# Substitutions in a minibinder against dynein light chain

The target is dynein light chain from Fornicata.

Target sequence: MNDATFVTEEVSSIVKDTIEEILGNSPYQHAMVEEWSNTILEAVTKKLVAMNKPYKYMSTCVISQKVGAGLHVSNSCYWDSGSDGLAAVTWESKSMYCVITVFGLAI

Starting minibinder: MKIKIRLQLVSDEELEKLEGEGPYYKLFFEIPARGSSILYIDILIPKNPRPKGREVQIIVHFETDGVSVEIEINIKKDYVDIEITIRN

The two are predicted to dock like this:
Amino acid sequence: MNDATFVTEEVSSIVKDTIEEILGNSPYQHAMVEEWSNTILEAVTKKLVAMNKPYKYMSTCVISQKVGAGLHVSNSCYWDSGSDGLAAVTWESKSMYCVITVFGLAI
Amino acid sequence: MKIKIRLQLVSDEELEKLEGEGPYYKLFFEIPARGSSILYIDILIPKNPRPKGREVQIIVHFETDGVSVEIEINIKKDYVDIEITIRN
């Protein structure tokens, strides 16, 4: 293996595919949000850990109904900028936003 | 305003095997925004998130529909501090 580092595009692809699998056919439903976010984050984490890279992963998921106000997410990190990394994925449908950020902490 | 916070231990046998160090913690926030919308924030944190010999600070800011939420996660030697600021 020639890349044991946090590769943002690789992580983003995993996240995007996972969001689409779980949310891609569903309109926004208040009652489902907790289950959706749990399922997405656990699935993403399993896929990331399975890459066997020397990282611990922390992740956040925000799901919000589209009501005209938009959703803005930003981050700042005080960490090892040479080895730690993040991937932030915005996804949206006609009825909702989903923003997932994965923080990789090199071990 | 009334916010809902749920802390839970995530018992997933497959994750525990892959990590080798135990479970994850999940924090779930349900924060009302203006105009009847609700901001749902879920955070999944590994049991021992601290990289060897390092402390880490991660700050995440979420804003929608007249509400601003900032979550500061400070990973320390023996604990994780989480500070939440909500402005509306």

No experiment stands behind the structures or binding outcomes described here; all are computed predictions.

1. In what direction, if any, would V10K and I58L together move binding to the target? In neither: predicted binding stays about where it is, and the starting design remains the incumbent, our best design so far. The binder's V10, in a loop, only grazes the target's E42, and lysine there finds no lasting partner. On the binder's fourth strand, I58 rests against the target's M58, C77, W79 and F103, and leucine meets the same group. This largely hydrophobic patch seems to accept either isomer, although the substitutions come as a pair and their effects cannot be separated.

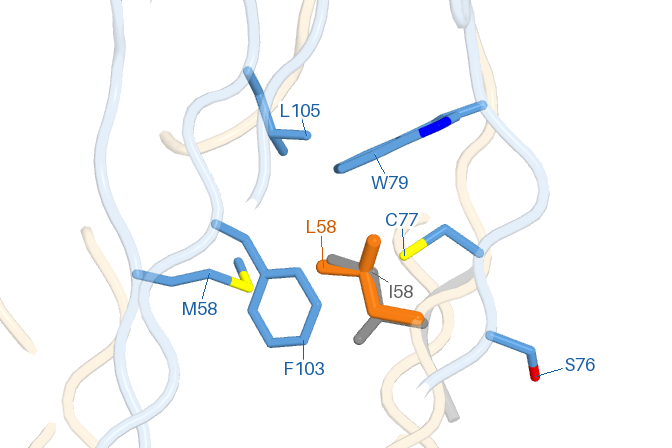
I58L, with the old side chain in gray, the new one in orange, and target residues including M58, C77, W79 and F103 in blue. Each close-up shows one of several predicted models, with close polar atoms joined by dashes; the description keeps to bonds found in a majority of the models.

2. Compared with the incumbent, does P51I improve binding? No, predicted binding declines sharply, and the substitution is dropped. The binder's loop proline lightly brushes the target's A106 and I107, whereas isoleucine settles against the target's L105, and the binder shifts its pose. Elsewhere, the binder's Y24 leaves the target's T45, its K26 loses a salt bridge to the target's E42, and its V56 leaves the target's W79. A side chain that branches next to the backbone may bend this loop unfavorably, so that a local hydrophobic gain comes at a cost across the interface.

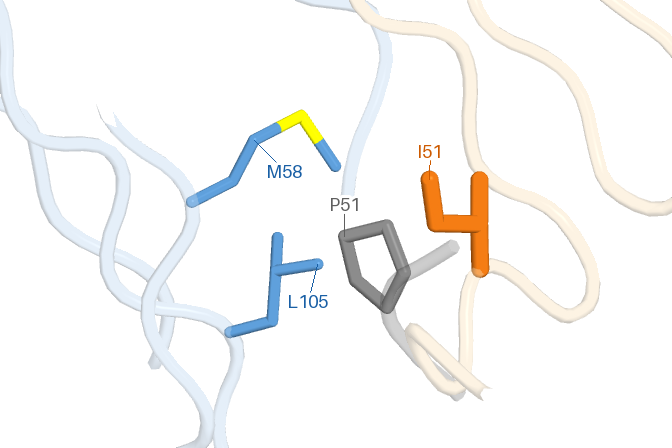
P51I near the target's M58 and L105, with the old binder laid onto the new pose.

3. Is the L18R variant worse at binding than the incumbent? No, it is predicted to be about equivalent, and the incumbent stands. The binder's L18 lies in a loop against the target's V49. Arginine keeps that contact, adds a hydrogen bond to the same residue's backbone, and reaches the target's A50. Its long hydrocarbon stem can plausibly stand in for leucine, while the new hydrogen bond may do little more than replace one with water.

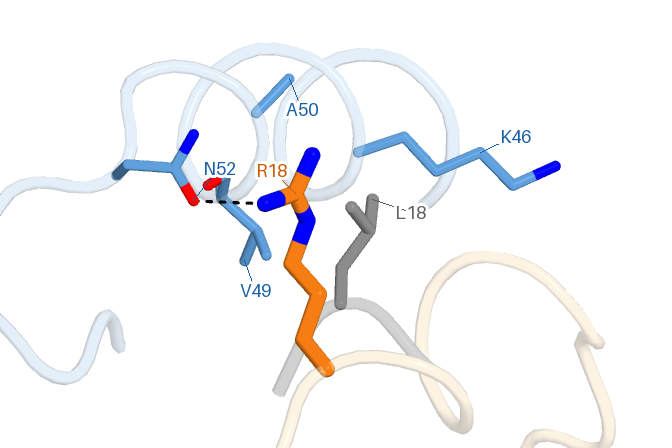
L18R beside the target's K46, V49, A50 and N52.

4. Does the E63M variant bind less or more avidly than the incumbent? Less avidly, by prediction, so glutamate stays. Position 63, on the binder's fourth strand, pairs its backbone with that of the target's H72, and does so with either side chain. The only contact gained is elsewhere, between the binder's L18 and the target's A50. The substitution removes a negative charge, but the contacts do not explain the decline.

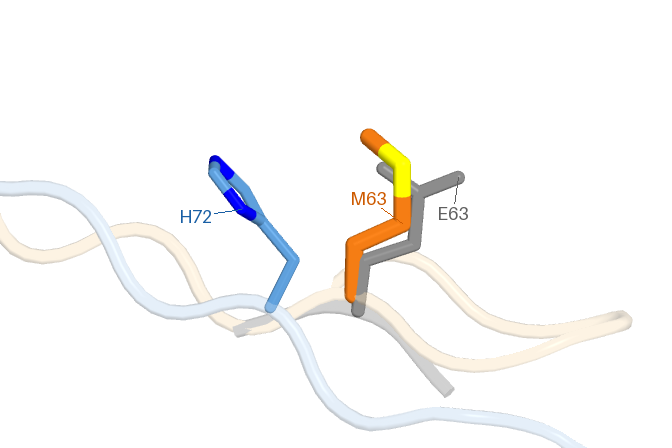
E63M next to the target's H72.

5. Which way, if any, would E19Q move binding? Predicted binding stays put, and so does the incumbent. The binder's E19 is a loop residue with no regular partner on the target. Glutamine, similar in size but uncharged, leans on the target's V49, as the binder's L15 now does too. Taken with step 3, this suggests that extra contact around that target valine is worth little.

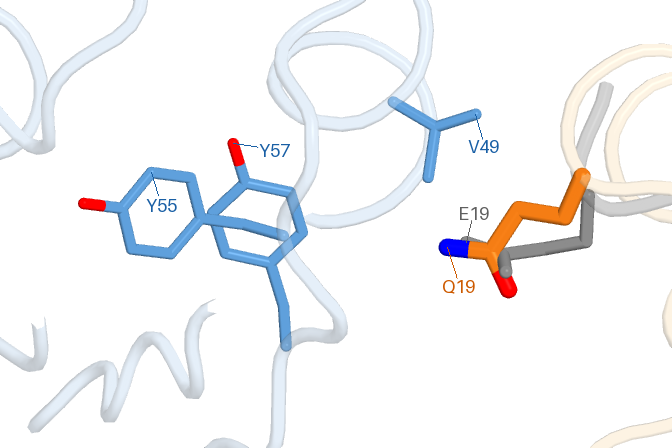
E19Q with the target's V49, Y55 and Y57.

6. Can you tell whether D42L improves on the incumbent's binding? Yes, predicted binding improves, and this variant becomes the incumbent. On the binder's third strand, D42 forms a hydrogen bond to the target's S37 and lies against the target's S37 and L41. Leucine gives up that bond, but still touches both residues and extends to N38 on the same target helix. The backbone pairing with the target's C61 survives. A carboxylate is costly to pull out of water, and its hydrogen bond probably fails to repay that cost, whereas leucine offers a nonpolar surface suited to the target's L41.

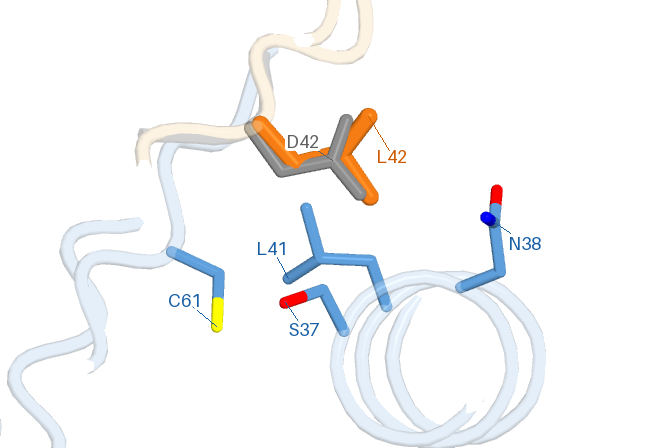
D42L among the target's S37, N38, L41 and C61.

7. Does D65Y make a worse binder than the incumbent? No, the two are predicted to be much alike, and the substitution is not kept. Aspartate and tyrosine at this binder loop position both rest on the target's A69. The aromatic ring finds no further partner, which may be why so large a change in size and charge matters so little.

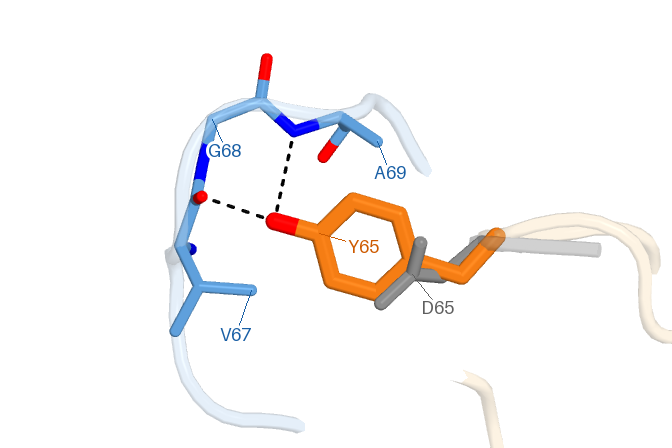
D65Y beside the target's V67, G68 and A69.

8. Would you expect the F62T variant to bind less or more avidly than the incumbent? More avidly, the prediction says, so F62T joins D42L in the new incumbent. On the binder's fourth strand, F62 contacts the target's V62 and V73; threonine retains only the contact with the target's V73. The contacts alone therefore do not account for the gain. Perhaps the ring is too bulky for this spot, while threonine, small and well suited to a β-strand, lets the binder's strand sit more comfortably along the target's.

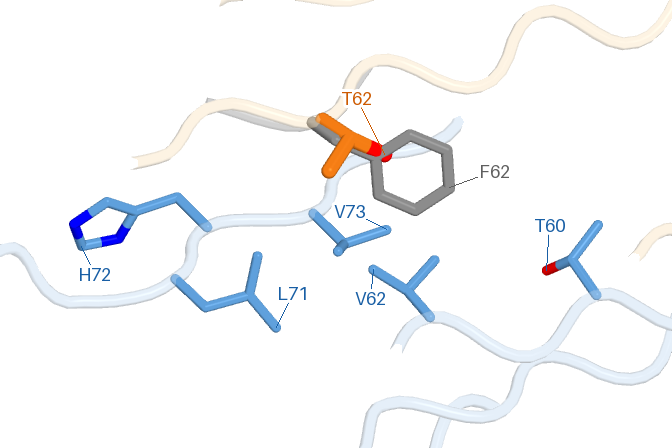
F62T with the target's T60, V62, L71, H72 and V73.

9. In what direction, if any, does S37I push binding? Predicted binding hardly moves, and the incumbent is unchanged. The binder's S37, on its third strand, touches V67 in a target loop, and isoleucine does the same. Elsewhere, the binder's L39 and T62 pick up the target's V62, while its T64 loses the target's L71. One might expect isoleucine to profit from a neighboring valine, but that contact may be too exposed to reward it, or the other changes may cancel the benefit.

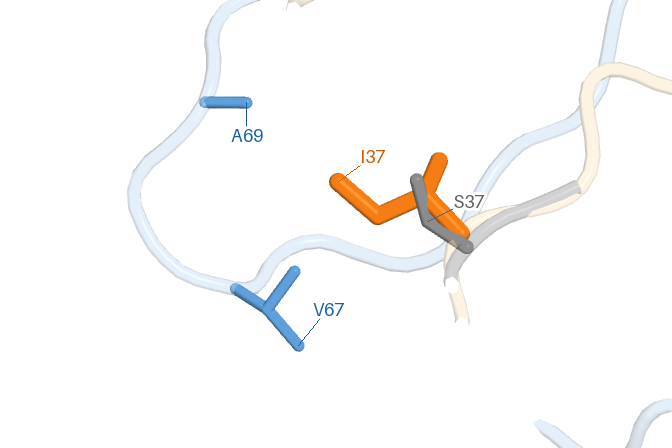
S37I near the target's V67 and A69.

10. Set against the incumbent, does the E55L version bind better? No, its predicted binding is on a par, and it is set aside. Glutamate and leucine in this binder loop each make only glancing contact with the target's Y78. The binder's S37 also loses the target's V67, and its P51 loses the target's L105, which it touches in the incumbent. A hydrophobic side chain presumably needs a surface to bury itself against, and this one finds almost none.

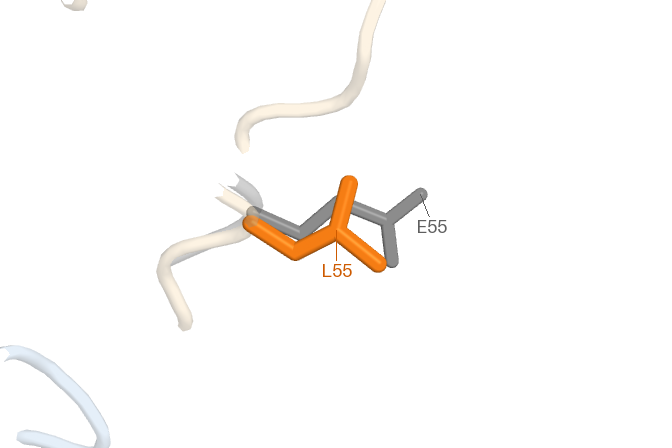
E55L, with no target residue close enough to be drawn.

11. Is the I59P variant worse at binding than the incumbent? Yes, it is predicted to be far worse, so isoleucine stays. The binder's I59 sits within the fourth strand, its backbone hydrogen-bonded to that of the target's S76. Proline retains a backbone bond there and even adds contact with the target's S76 and Y78. However, although its carbonyl can accept a hydrogen bond, proline has no amide hydrogen to donate, and its ring restricts the backbone to angles poorly suited to a sheet. The likely cause is a strained strand pairing, for which the added contacts cannot compensate.

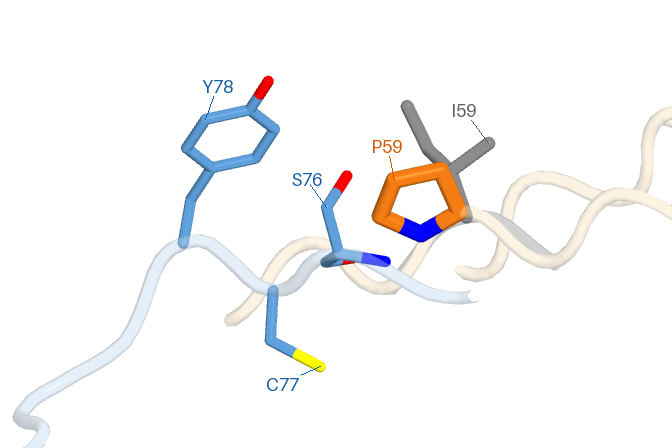
I59P alongside the target's S76, C77 and Y78.

12. With L44S, does the binder hold the target less or more avidly than the incumbent does? About equally avidly, as modelled, and the incumbent remains. On the binder's third strand, L44 lies against L41 and T45 of the target's helix. Serine loses these side-chain contacts but preserves the backbone hydrogen bond to the target's S59, which may be what matters most here. The binder's E21 also moves away from the like-charged E42 of the target, so relief of repulsion could be masking a loss.

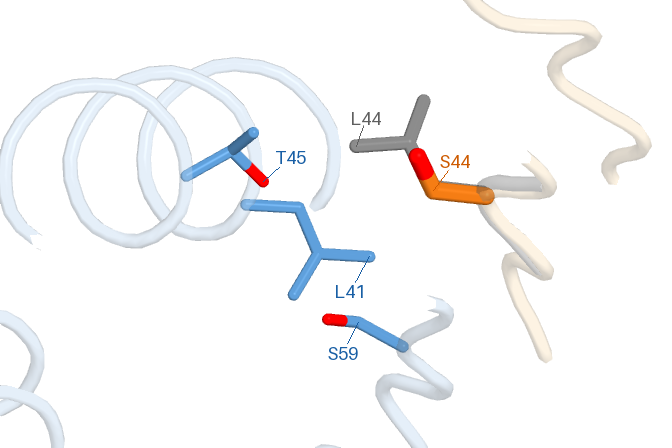
L44S with the target's L41, T45 and S59.

13. Where, if anywhere, would P49L and P51L together take binding? Upward, according to the prediction, and both enter the incumbent. In this binder loop, P49 only skims the target's K56 and L105, while L49 rests on the target's M58. Position 51 contacts the target's L105 both before and after. The binder's F28 also gains the target's V33, and its E21 withdraws from the target's E42, but both changes occur in step 12 without a net benefit. Replacing the prolines may let the loop lay leucines onto the target's hydrophobic surface. Neither substitution can take the credit alone, and step 2 warns that simply placing a hydrophobic residue at 51 is not enough: its shape, or its neighbor at 49, seems to matter.

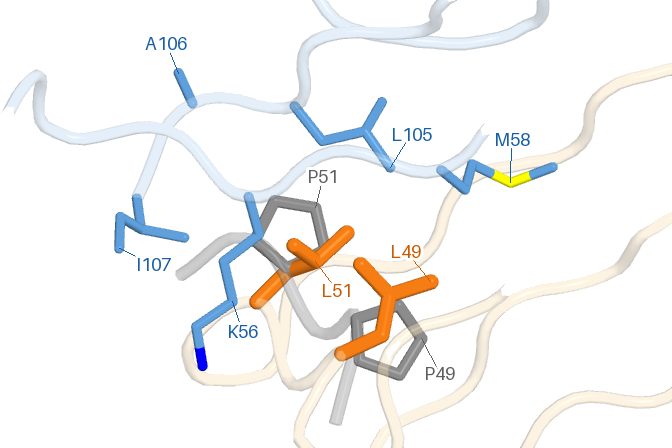
P49L and P51L near the target's K56, M58, L105, A106 and I107.

14. Does V56A bring any improvement over the incumbent? No, computed binding is roughly level, and valine is retained. The binder's V56, on the fourth strand, sits against the target's W79, whereas the shorter alanine scarcely reaches the target's Y78, W79 and L105. Meanwhile, the binder's I58 gains contact with the target's M58 and W79. That neighbor may be covering the surface that alanine leaves open.

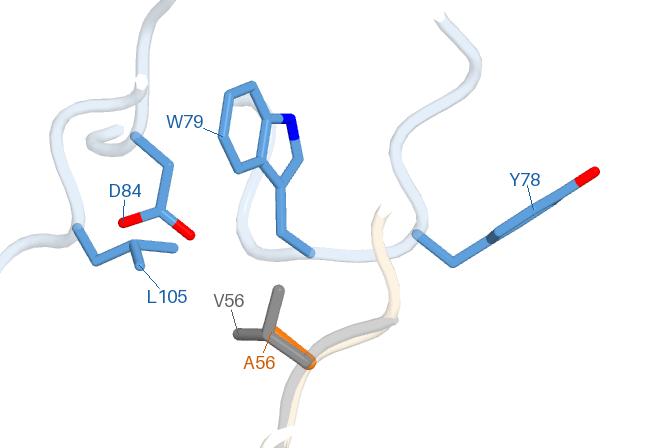
V56A among the target's Y78, W79, D84 and L105.

15. Is the I58H variant a poorer binder than the incumbent? Yes, it is predicted to be worse, and it is not carried forward. In the incumbent, the binder's I58 touches the target's C77 and F103. Histidine keeps both, reaches the target's M58 and forms a hydrogen bond to the target's N75. Nearby, the binder's L49 trades the target's M58 for K56 and L105, and its V56 trades the target's W79 for F103. Burying a polar ring in this hydrophobic patch, and rearranging its neighbors, probably costs more than the hydrogen bond returns.

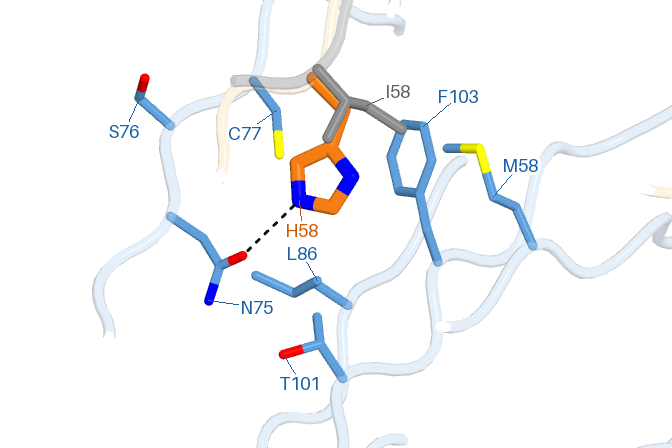
I58H with target residues including M58, N75, C77 and F103.

16. Would you say the I58V variant binds less or more avidly than the incumbent? With about equal predicted avidity, so the incumbent holds. Valine is a carbon shorter, yet from the same place on the binder's strand it keeps the target's C77 and F103 and adds the target's M58. Histidine reaches that methionine too, so the contact itself is unlikely to decide the outcome. Together with the leucine of step 1, this suggests that aliphatic character matters more here than exact size.

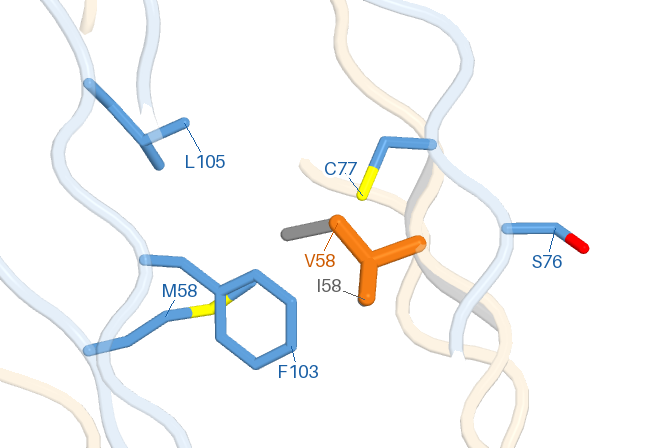
I58V among the target's M58, S76, C77, F103 and L105.

The best design overall carries D42L, P49L, P51L and F62T, and it is predicted to bind far better than the start, with a confidently modelled interface.

Its sequence: MKIKIRLQLVSDEELEKLEGEGPYYKLFFEIPARGSSILYILILIPKNLRLKGREVQIIVHTETDGVSVEIEINIKKDYVDIEITIRN

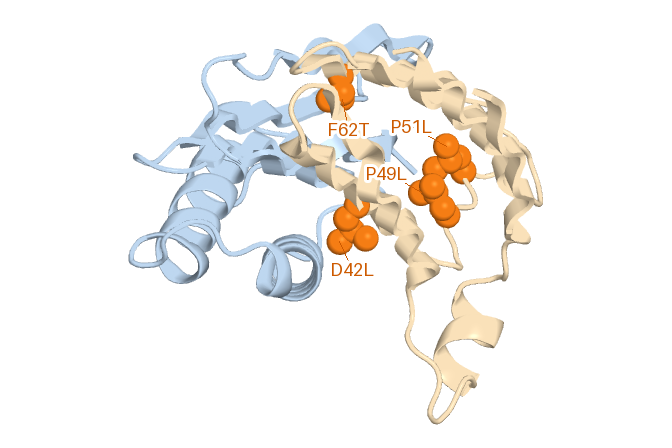
The whole final complex, with the target in pale blue, the binder in pale orange, and the side chains changed by D42L, P49L, P51L and F62T as orange spheres.

What, then, does this target want from a binder? The predictions favor an interface built on strand pairing. The binder's Y40, L42 and L44 bond through their backbones to the target's I63, C61 and S59, while its Q57, I59, H61 and E63 pair with the target's Y78, S76, S74 and H72. Salt bridges from the binder's K26 and R54 to the target's E42 and D84 accompany this framework, though no substitution tests them directly.

Among the binder's side chains, the predictions favor leucine over aspartate at 42, facing the target's helix, and compact threonine over phenylalanine at 62. They favor an aliphatic residue at 58, against the target's C77 and F103, and leucines at 49 and 51 as a pair, against the target's M58 and L105. Binder positions 10, 18, 19, 37, 44, 55, 56 and 65 tolerate the replacements tried, without predicted gain. The predictions argue against proline within the paired strand at 59, histidine at 58, isoleucine introduced alone at 51, and methionine in place of glutamate at 63. Overall, they appear to reward undisturbed strands and side chains matched to their surroundings more than added contacts as such.